Nanobody replacements against a BldC family regulator

The target is a BldC family transcriptional regulator from Micrococcales.

Target sequence: MPQTPHPQLLTSGEVAEIFRVNPRTVRRWAEAGTLSSIRTVGGHFRYDRLEVENLLEGGREEQDPGA

Starting nanobody, numbered sequentially along the chain: EVQLLESGGGLVQAGDSLRLSCAASGRYFEVYPMGWFRQAPGKEREFVAAIDPDGISTYYADSVKGRFTISRDNAKNTVYLQMNSLKPEDTAIYYCAAGRPGIGPSYFREKYVRYWGQGTQVTVSS

Modelled complex:
Amino acid sequence: MPQTPHPQLLTSGEVAEIFRVNPRTVRRWAEAGTLSSIRTVGGHFRYDRLEVENLLEGGREEQDPGA
Amino acid sequence: EVQLLESGGGLVQAGDSLRLSCAASGRYFEVYPMGWFRQAPGKEREFVAAIDPDGISTYYADSVKGRFTISRDNAKNTVYLQMNSLKPEDTAIYYCAAGRPGIGPSYFREKYVRYWGQGTQVTVSS
């Protein structure tokens, strides 16, 4: 196997599976700056795994007004 | 970080319609599945409706199915709940909620909510 996926970078397809959206939506997020991304030489978007993981893990500190 | 503010609540008569809005702020609004919960006096807060980040897949509590419609406008950072054929039993404080990214609408449970709005009162008189 001459190539191994870069563990710190994700494809649009991988992000789309994680967030349960169409890959087209993920690319739109990249174009709008919603998610940080870089482009490869071939023009494909790549995404920061740490940013994606932080979104999946964050958000537990908000006070619940109904509690 | 997402901040949520509901509006559009009020006093209406049975059979009326009402549309709730939830204004969201924050860079990552579009990645969050969104939903509505409600809490009637003396009752536990219950799920009402949820919607995917794309706005395509939705899920409704049986008690509101066919009467309520959830939607979102990501360009305006806004979530809506259109409530038709309102009943006195719909009287509650309605909360906008942003859930854990990756949770489908049918799994949108209170334990997966990351950000809550402050709530807006809906009162339906007979």

Every structure and every effect on binding described here comes from computation, not from experiment.

Where does the V31I, D54E mutant land relative to the starting design?

Prediction: Above it. In the binder's CDR1, V31 lies against target F19, W29 and L55. The larger isoleucine keeps both aromatic partners and trades L55 for T34. In CDR2, E54 does what D54 did, resting on target V21 and T25 and hydrogen bonding to T25 and the backbone of N22. The pose shifts, and binder Y28 loses touch with target L35. Isoleucine may fill the hydrophobic patch better, or glutamate may reach its partners more easily, but the effects cannot be separated. Both are carried forward, and this mutant becomes the incumbent, the best design so far.

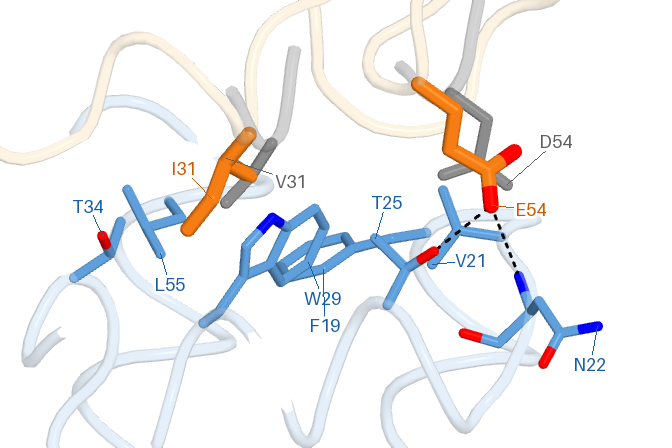
V31I and D54E near target F19, V21, N22, T25, W29 and T34, with old side chains gray, new ones orange and target residues blue. Here and below, any dashes link polar atoms that lie close in one sampled model; the description keeps to bonds found in a majority of the models.

Would dropping E30P from the panel mean missing a better binder?

Prediction: Yes, it binds better. The CDR1 glutamate forms a salt bridge with target R28, lies against W29 and T34, and hydrogen bonds to T34. Proline keeps only the packing on T34, while binder R27 gains contact with that same threonine. Proline restricts the backbone, so it may hold CDR1 in a shape worth more than the lost polar bonds. E30P joins the incumbent.

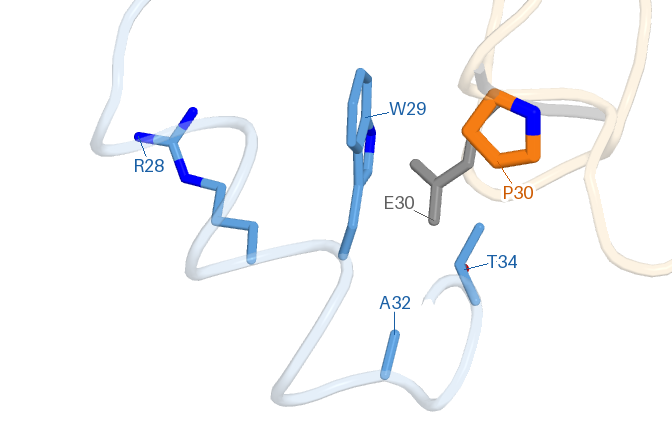
E30P with target R28, W29, A32 and T34.

Should F108M be avoided?

Prediction: Not necessarily; it is about neutral. Neither phenylalanine nor methionine at this CDR3 position makes lasting contact with the target, which probably explains the indifference. The incumbent keeps F108.

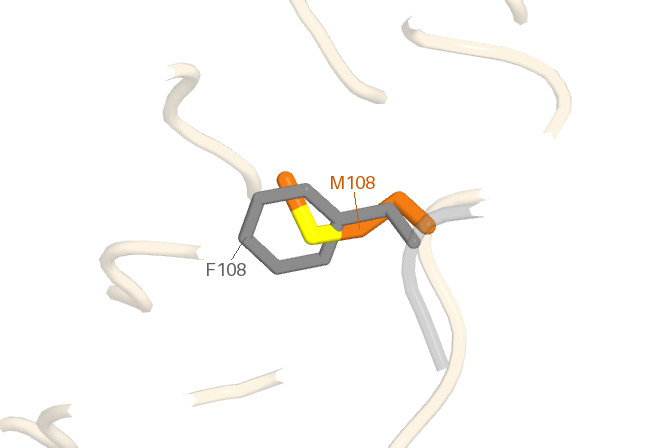
F108M, with no target residue close enough to be drawn.

What does G102L do to the strength of the complex?

Prediction: It weakens it. G102, in the binder's CDR3, only grazes target I18, F19 and R20. Leucine settles against F19, R20 and L56, but binder R27 loses its packing on target T34. The added contact does not pay, perhaps because the loop needs glycine's flexibility or small size here. Glycine stays.

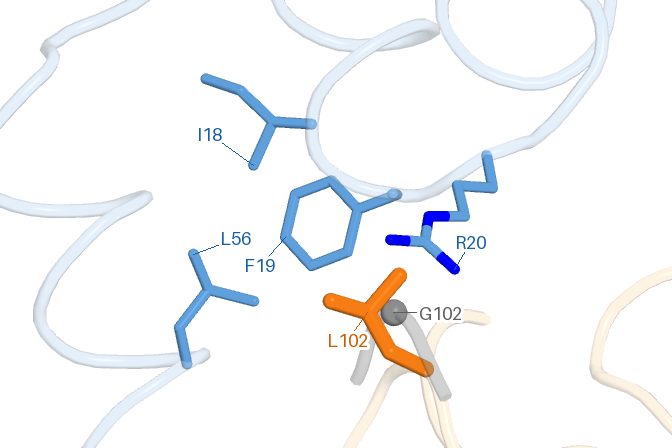
G102L with target I18, F19, R20 and L56.

What is the verdict on Y28S?

Prediction: Strongly detrimental. The binder's CDR1 tyrosine lies against target E51 and L55 and hydrogen bonds to E51. Serine only brushes T34. Binder I31 picks up target L35, while R27 loses its packing on T34. Serine has a hydroxyl too, but it apparently lacks the reach to bond with E51 and the surface to cover L55. The incumbent is unchanged.

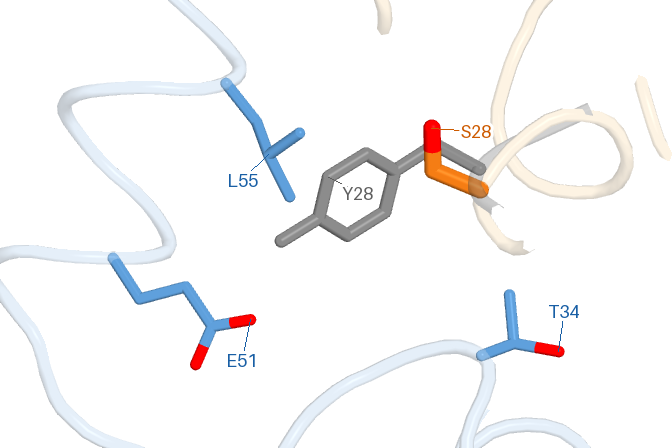
Y28S with target T34, E51 and L55.

Does R114F strengthen the binder's hold on the target?

Prediction: Yes, it strengthens binding. The CDR3 arginine hydrogen bonds to the backbone of target L55 and L56 and rests on G58. Phenylalanine gives up those bonds and lies along L56, E57, G58 and G59. Glycines leave the backbone of this helical stretch exposed, which plausibly makes a good seat for a flat ring. R114F is carried into the new incumbent.

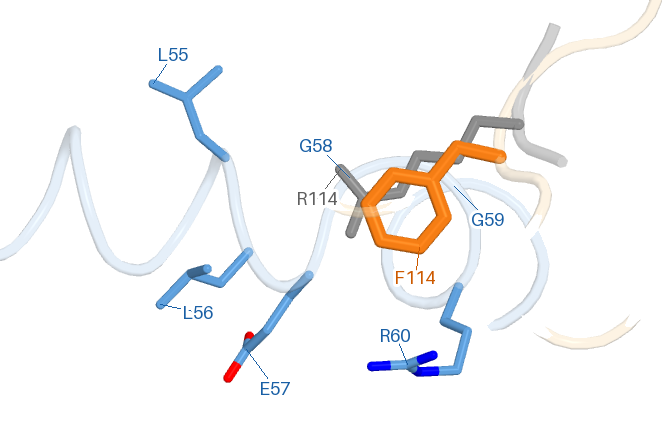
R114F with the target stretch from L55 to R60.

Where does the I31R, F114R mutant land relative to the incumbent?

Prediction: Far below it. No reliable bound arrangement emerges, so there are no new contacts to read. The replacements remove the isoleucine that sits on target F19, W29 and T34 and the ring that covers L56 through G59. Earlier designs dock with R114, so suspicion falls mainly on placing a long, charged side chain against the aromatic patch at binder position 31. This pair cannot prove that, and neither replacement is kept.

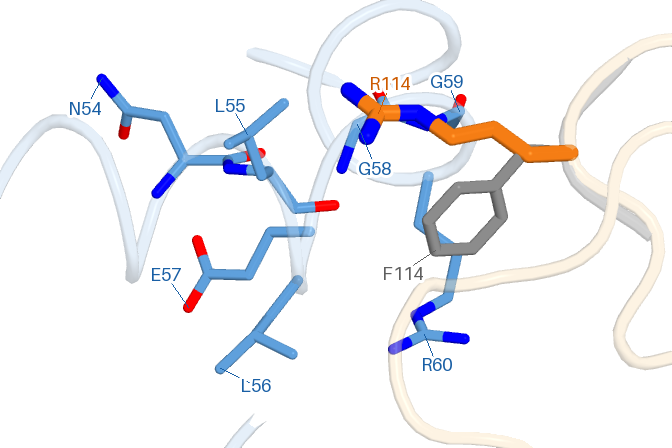
F114R laid onto the earlier design's pose, with target residues N54 to R60.

Would leaving out I31H mean overlooking a better binder?

Prediction: No, binding declines sharply. With this single replacement, the binder no longer settles into a trustworthy pose. Valine and isoleucine both fit against target F19 and W29, so the site seems to want a branched, nonpolar side chain, and histidine's polar ring is probably a poor match in shape and chemistry. I31 remains.

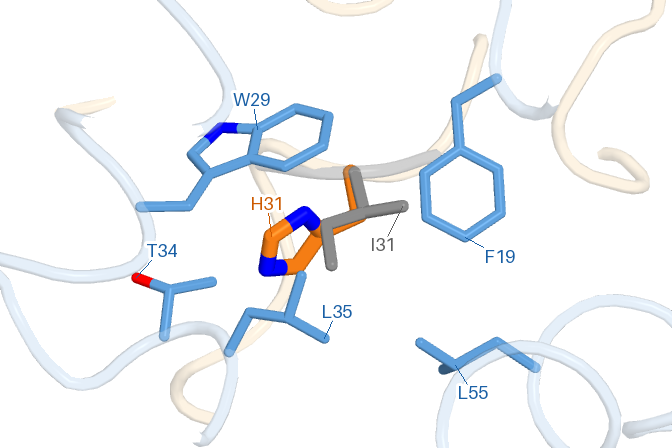
I31H laid onto the earlier design's pose, with target F19, W29, T34, L35 and L55.

Should the G102E, F114I pair be avoided?

Prediction: Yes, binding drops steeply. The placement of the binder becomes uncertain. Glutamate brings bulk and charge to a CDR3 position that only skims target I18, F19 and R20, and isoleucine lacks the flat face that F114 lays on L56 through G59. Either or both could be responsible, and the incumbent takes neither.

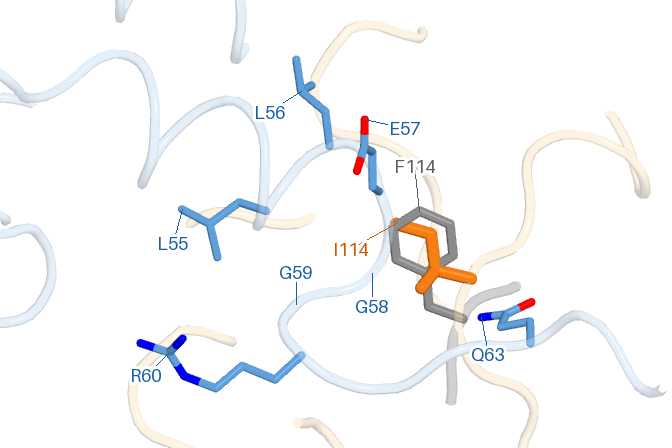
F114I with target residues L55 to R60 and Q63.

What does Y115R do to the strength of the complex?

Prediction: It weakens it greatly. This CDR3 tyrosine makes only glancing contact with target G58 and G59, and arginine finds no consistent partner. The visible losses are in CDR1: binder R27 loses its hydrogen bond to the backbone of target G33, and both R27 and Y28 stop packing on T34. The local contacts do not explain so large a fall, though Y115 may help support the binder's loops. Tyrosine stays.

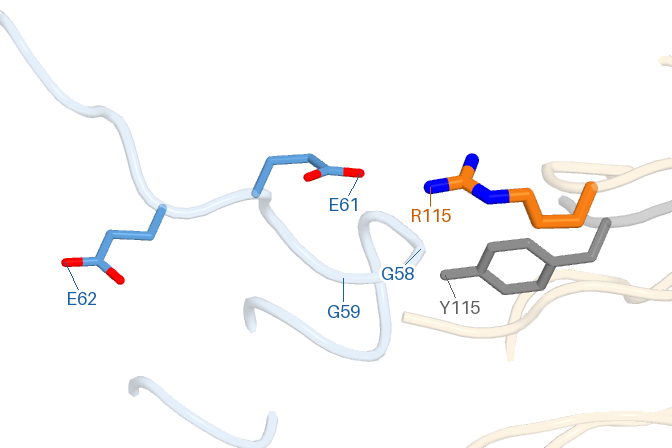
Y115R with target G58, G59, E61 and E62.

What is the verdict on Y28P together with Y115D?

Prediction: Severely detrimental. The complex has no dependable geometry. Proline cannot reproduce the hydrogen bond from binder Y28 to target E51, and it offers less surface for T34, E51 and L55. Aspartate puts a negative charge in place of the tyrosine near target G58 and G59. Each position has already proved sensitive alone, so the blame cannot be assigned, and both tyrosines are retained.

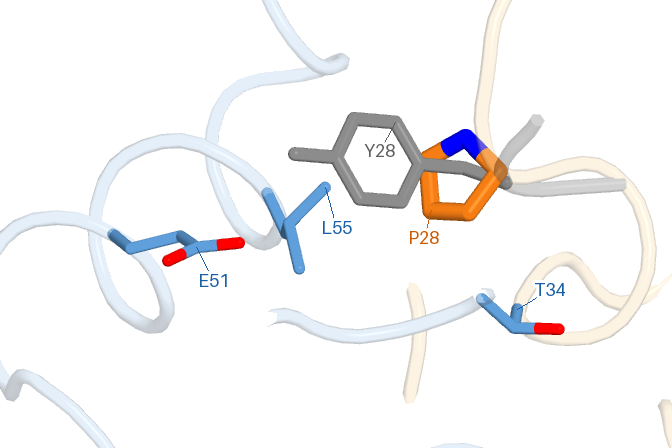
Y28P with target T34, E51 and L55.

Does R27F tighten the binder's grip on the target?

Prediction: No, binding gets much weaker. The CDR1 arginine hydrogen bonds to target S36 and the backbone of G33 and T34, packs on T34, and forms a salt bridge with E51. Phenylalanine has neither the charge nor the hydrogen bond donors for that work, and the mutant finds no convincing way to dock. This polar network is likely an anchor for the interface. The incumbent keeps R27.

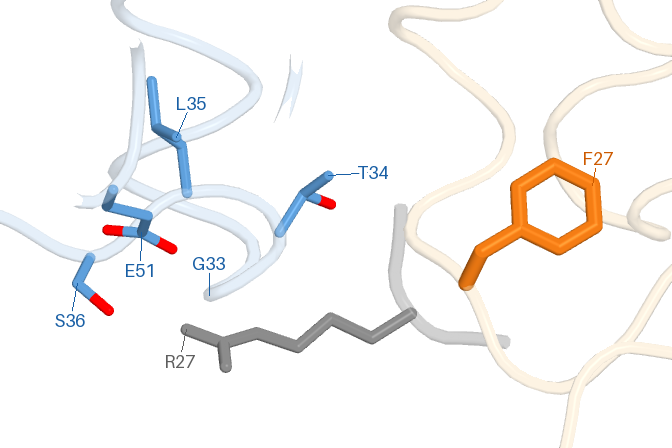
R27F laid onto the earlier design's pose, with target G33, T34, L35, S36 and E51.

Where does Y28E land relative to the incumbent?

Prediction: Below it. The tyrosine's contacts with target T34, E51 and L55 shrink to a light touch on T34. Binder R27 also loses its salt bridge with E51, along with its packing and backbone hydrogen bond at T34. Farther away, framework R45 gains a salt bridge with target D64 and framework Y95 meets P65, although binder E110 comes close to the like charge of D64. The missing ring probably costs packing, and an acid near target E51 may add repulsion. Y28E is not kept.

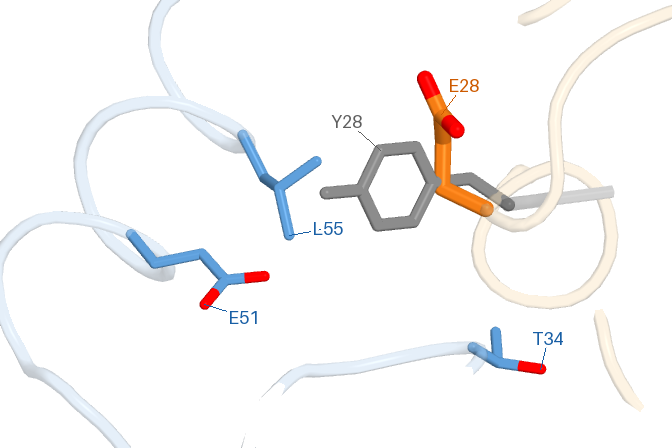
Y28E with target T34, E51 and L55.

Would dropping the Y28D, P53A mutant mean missing a better binder?

Prediction: No, binding falls a long way. Aspartate hardly reaches target T34 and L55 and has no bond to E51. In CDR2, alanine only grazes target V21, where proline packs against it. The pose moves, and binder R27 loses its hold on T34 and its hydrogen bond to S36. The fall agrees with the other losses of Y28, but the share due to P53A is unknown. The incumbent stands.

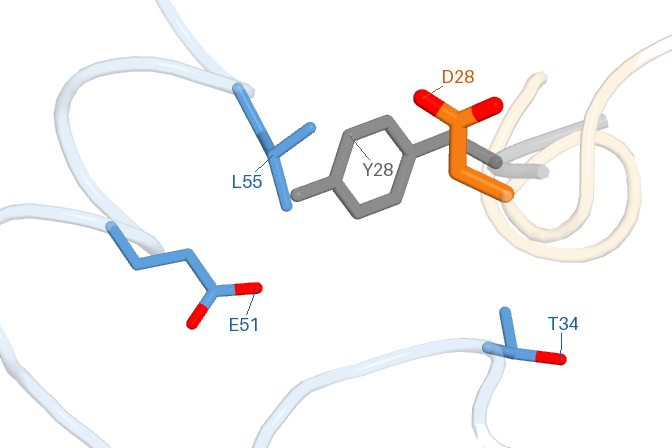
Y28D with target T34, E51 and L55.

Should F114N be avoided?

Prediction: Yes, binding drops. Where the binder's phenylalanine spans target L56 through G59, asparagine rests on G59 alone. Together with the arginine comparison, this suggests that the stretch rewards broad nonpolar coverage more than hydrogen bonding ability. F114 stays.

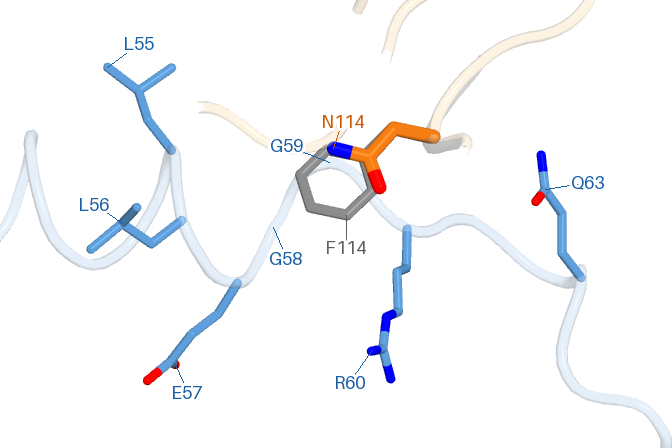
F114N with target residues L55 to R60 and Q63.

What does G102L do to the complex now that the incumbent carries F114?

Prediction: It weakens it greatly. The glycine's faint contact with target I18, F19 and R20 gives way to leucine packing on R20 only. Binder R27 again loses its packing on target T34, and this time its hydrogen bond to the backbone of G33 as well. In both backgrounds, bulk here appears to disturb how CDR1 sits. Glycine is kept.

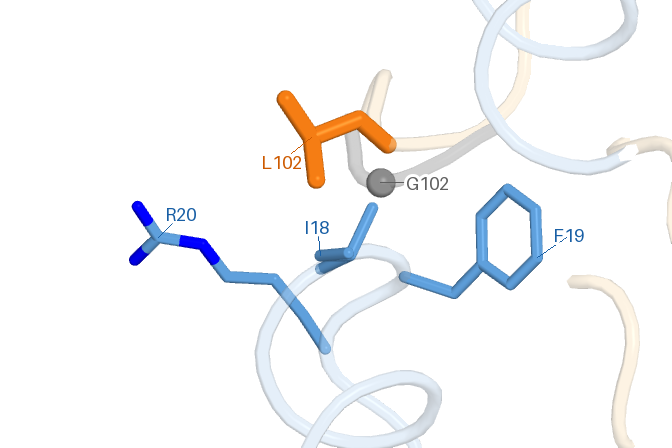
G102L with target I18, F19 and R20.

The best design overall carries E30P, V31I, D54E and R114F. It is predicted to bind far better than the starting nanobody, and its interface is modelled with confidence.

Final sequence: EVQLLESGGGLVQAGDSLRLSCAASGRYFPIYPMGWFRQAPGKEREFVAAIDPEGISTYYADSVKGRFTISRDNAKNTVYLQMNSLKPEDTAIYYCAAGRPGIGPSYFREKYVFYWGQGTQVTVSS

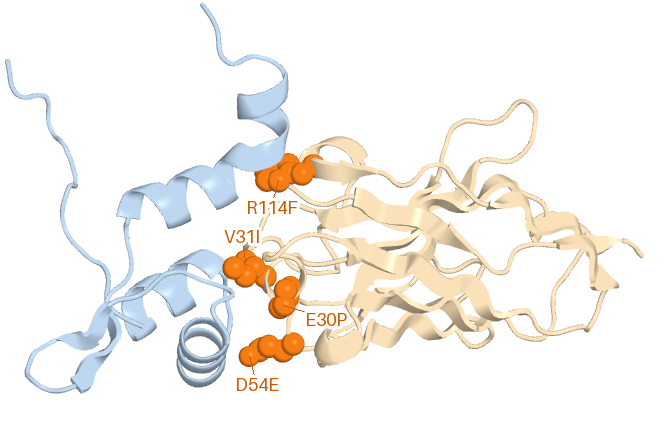
The whole final complex, with the target pale blue, the binder pale orange and the side chains that differ from the start shown as orange spheres.

For this target, the predictions favor a binder anchored through CDR1. They favor arginine at binder position 27, bonding to the target's G33 to S36 loop and pairing with E51, and tyrosine at 28, covering L55 and hydrogen bonding to E51. Proline suits position 30 beside target T34, and a branched hydrophobic residue such as isoleucine suits 31 against F19 and W29.

In the modelled complex, CDR2 adds P53 on target V21 and E54 bonding to N22 and T25, though neither position is tested alone. In CDR3, the untested R100 bonds to the backbone of target L56, and the untested P101 rests on F19 and L55. The predictions favor an aromatic face at binder position 114 over target L56 through G59, and keeping G102 and Y115 despite their slight contact. Position 108 accepts phenylalanine or methionine.

The computed results argue against losing the charge and donors at binder position 27, small or acidic residues at 28, polar or charged ones at 31, bulk at 102, a small polar residue at 114 and a charge at 115.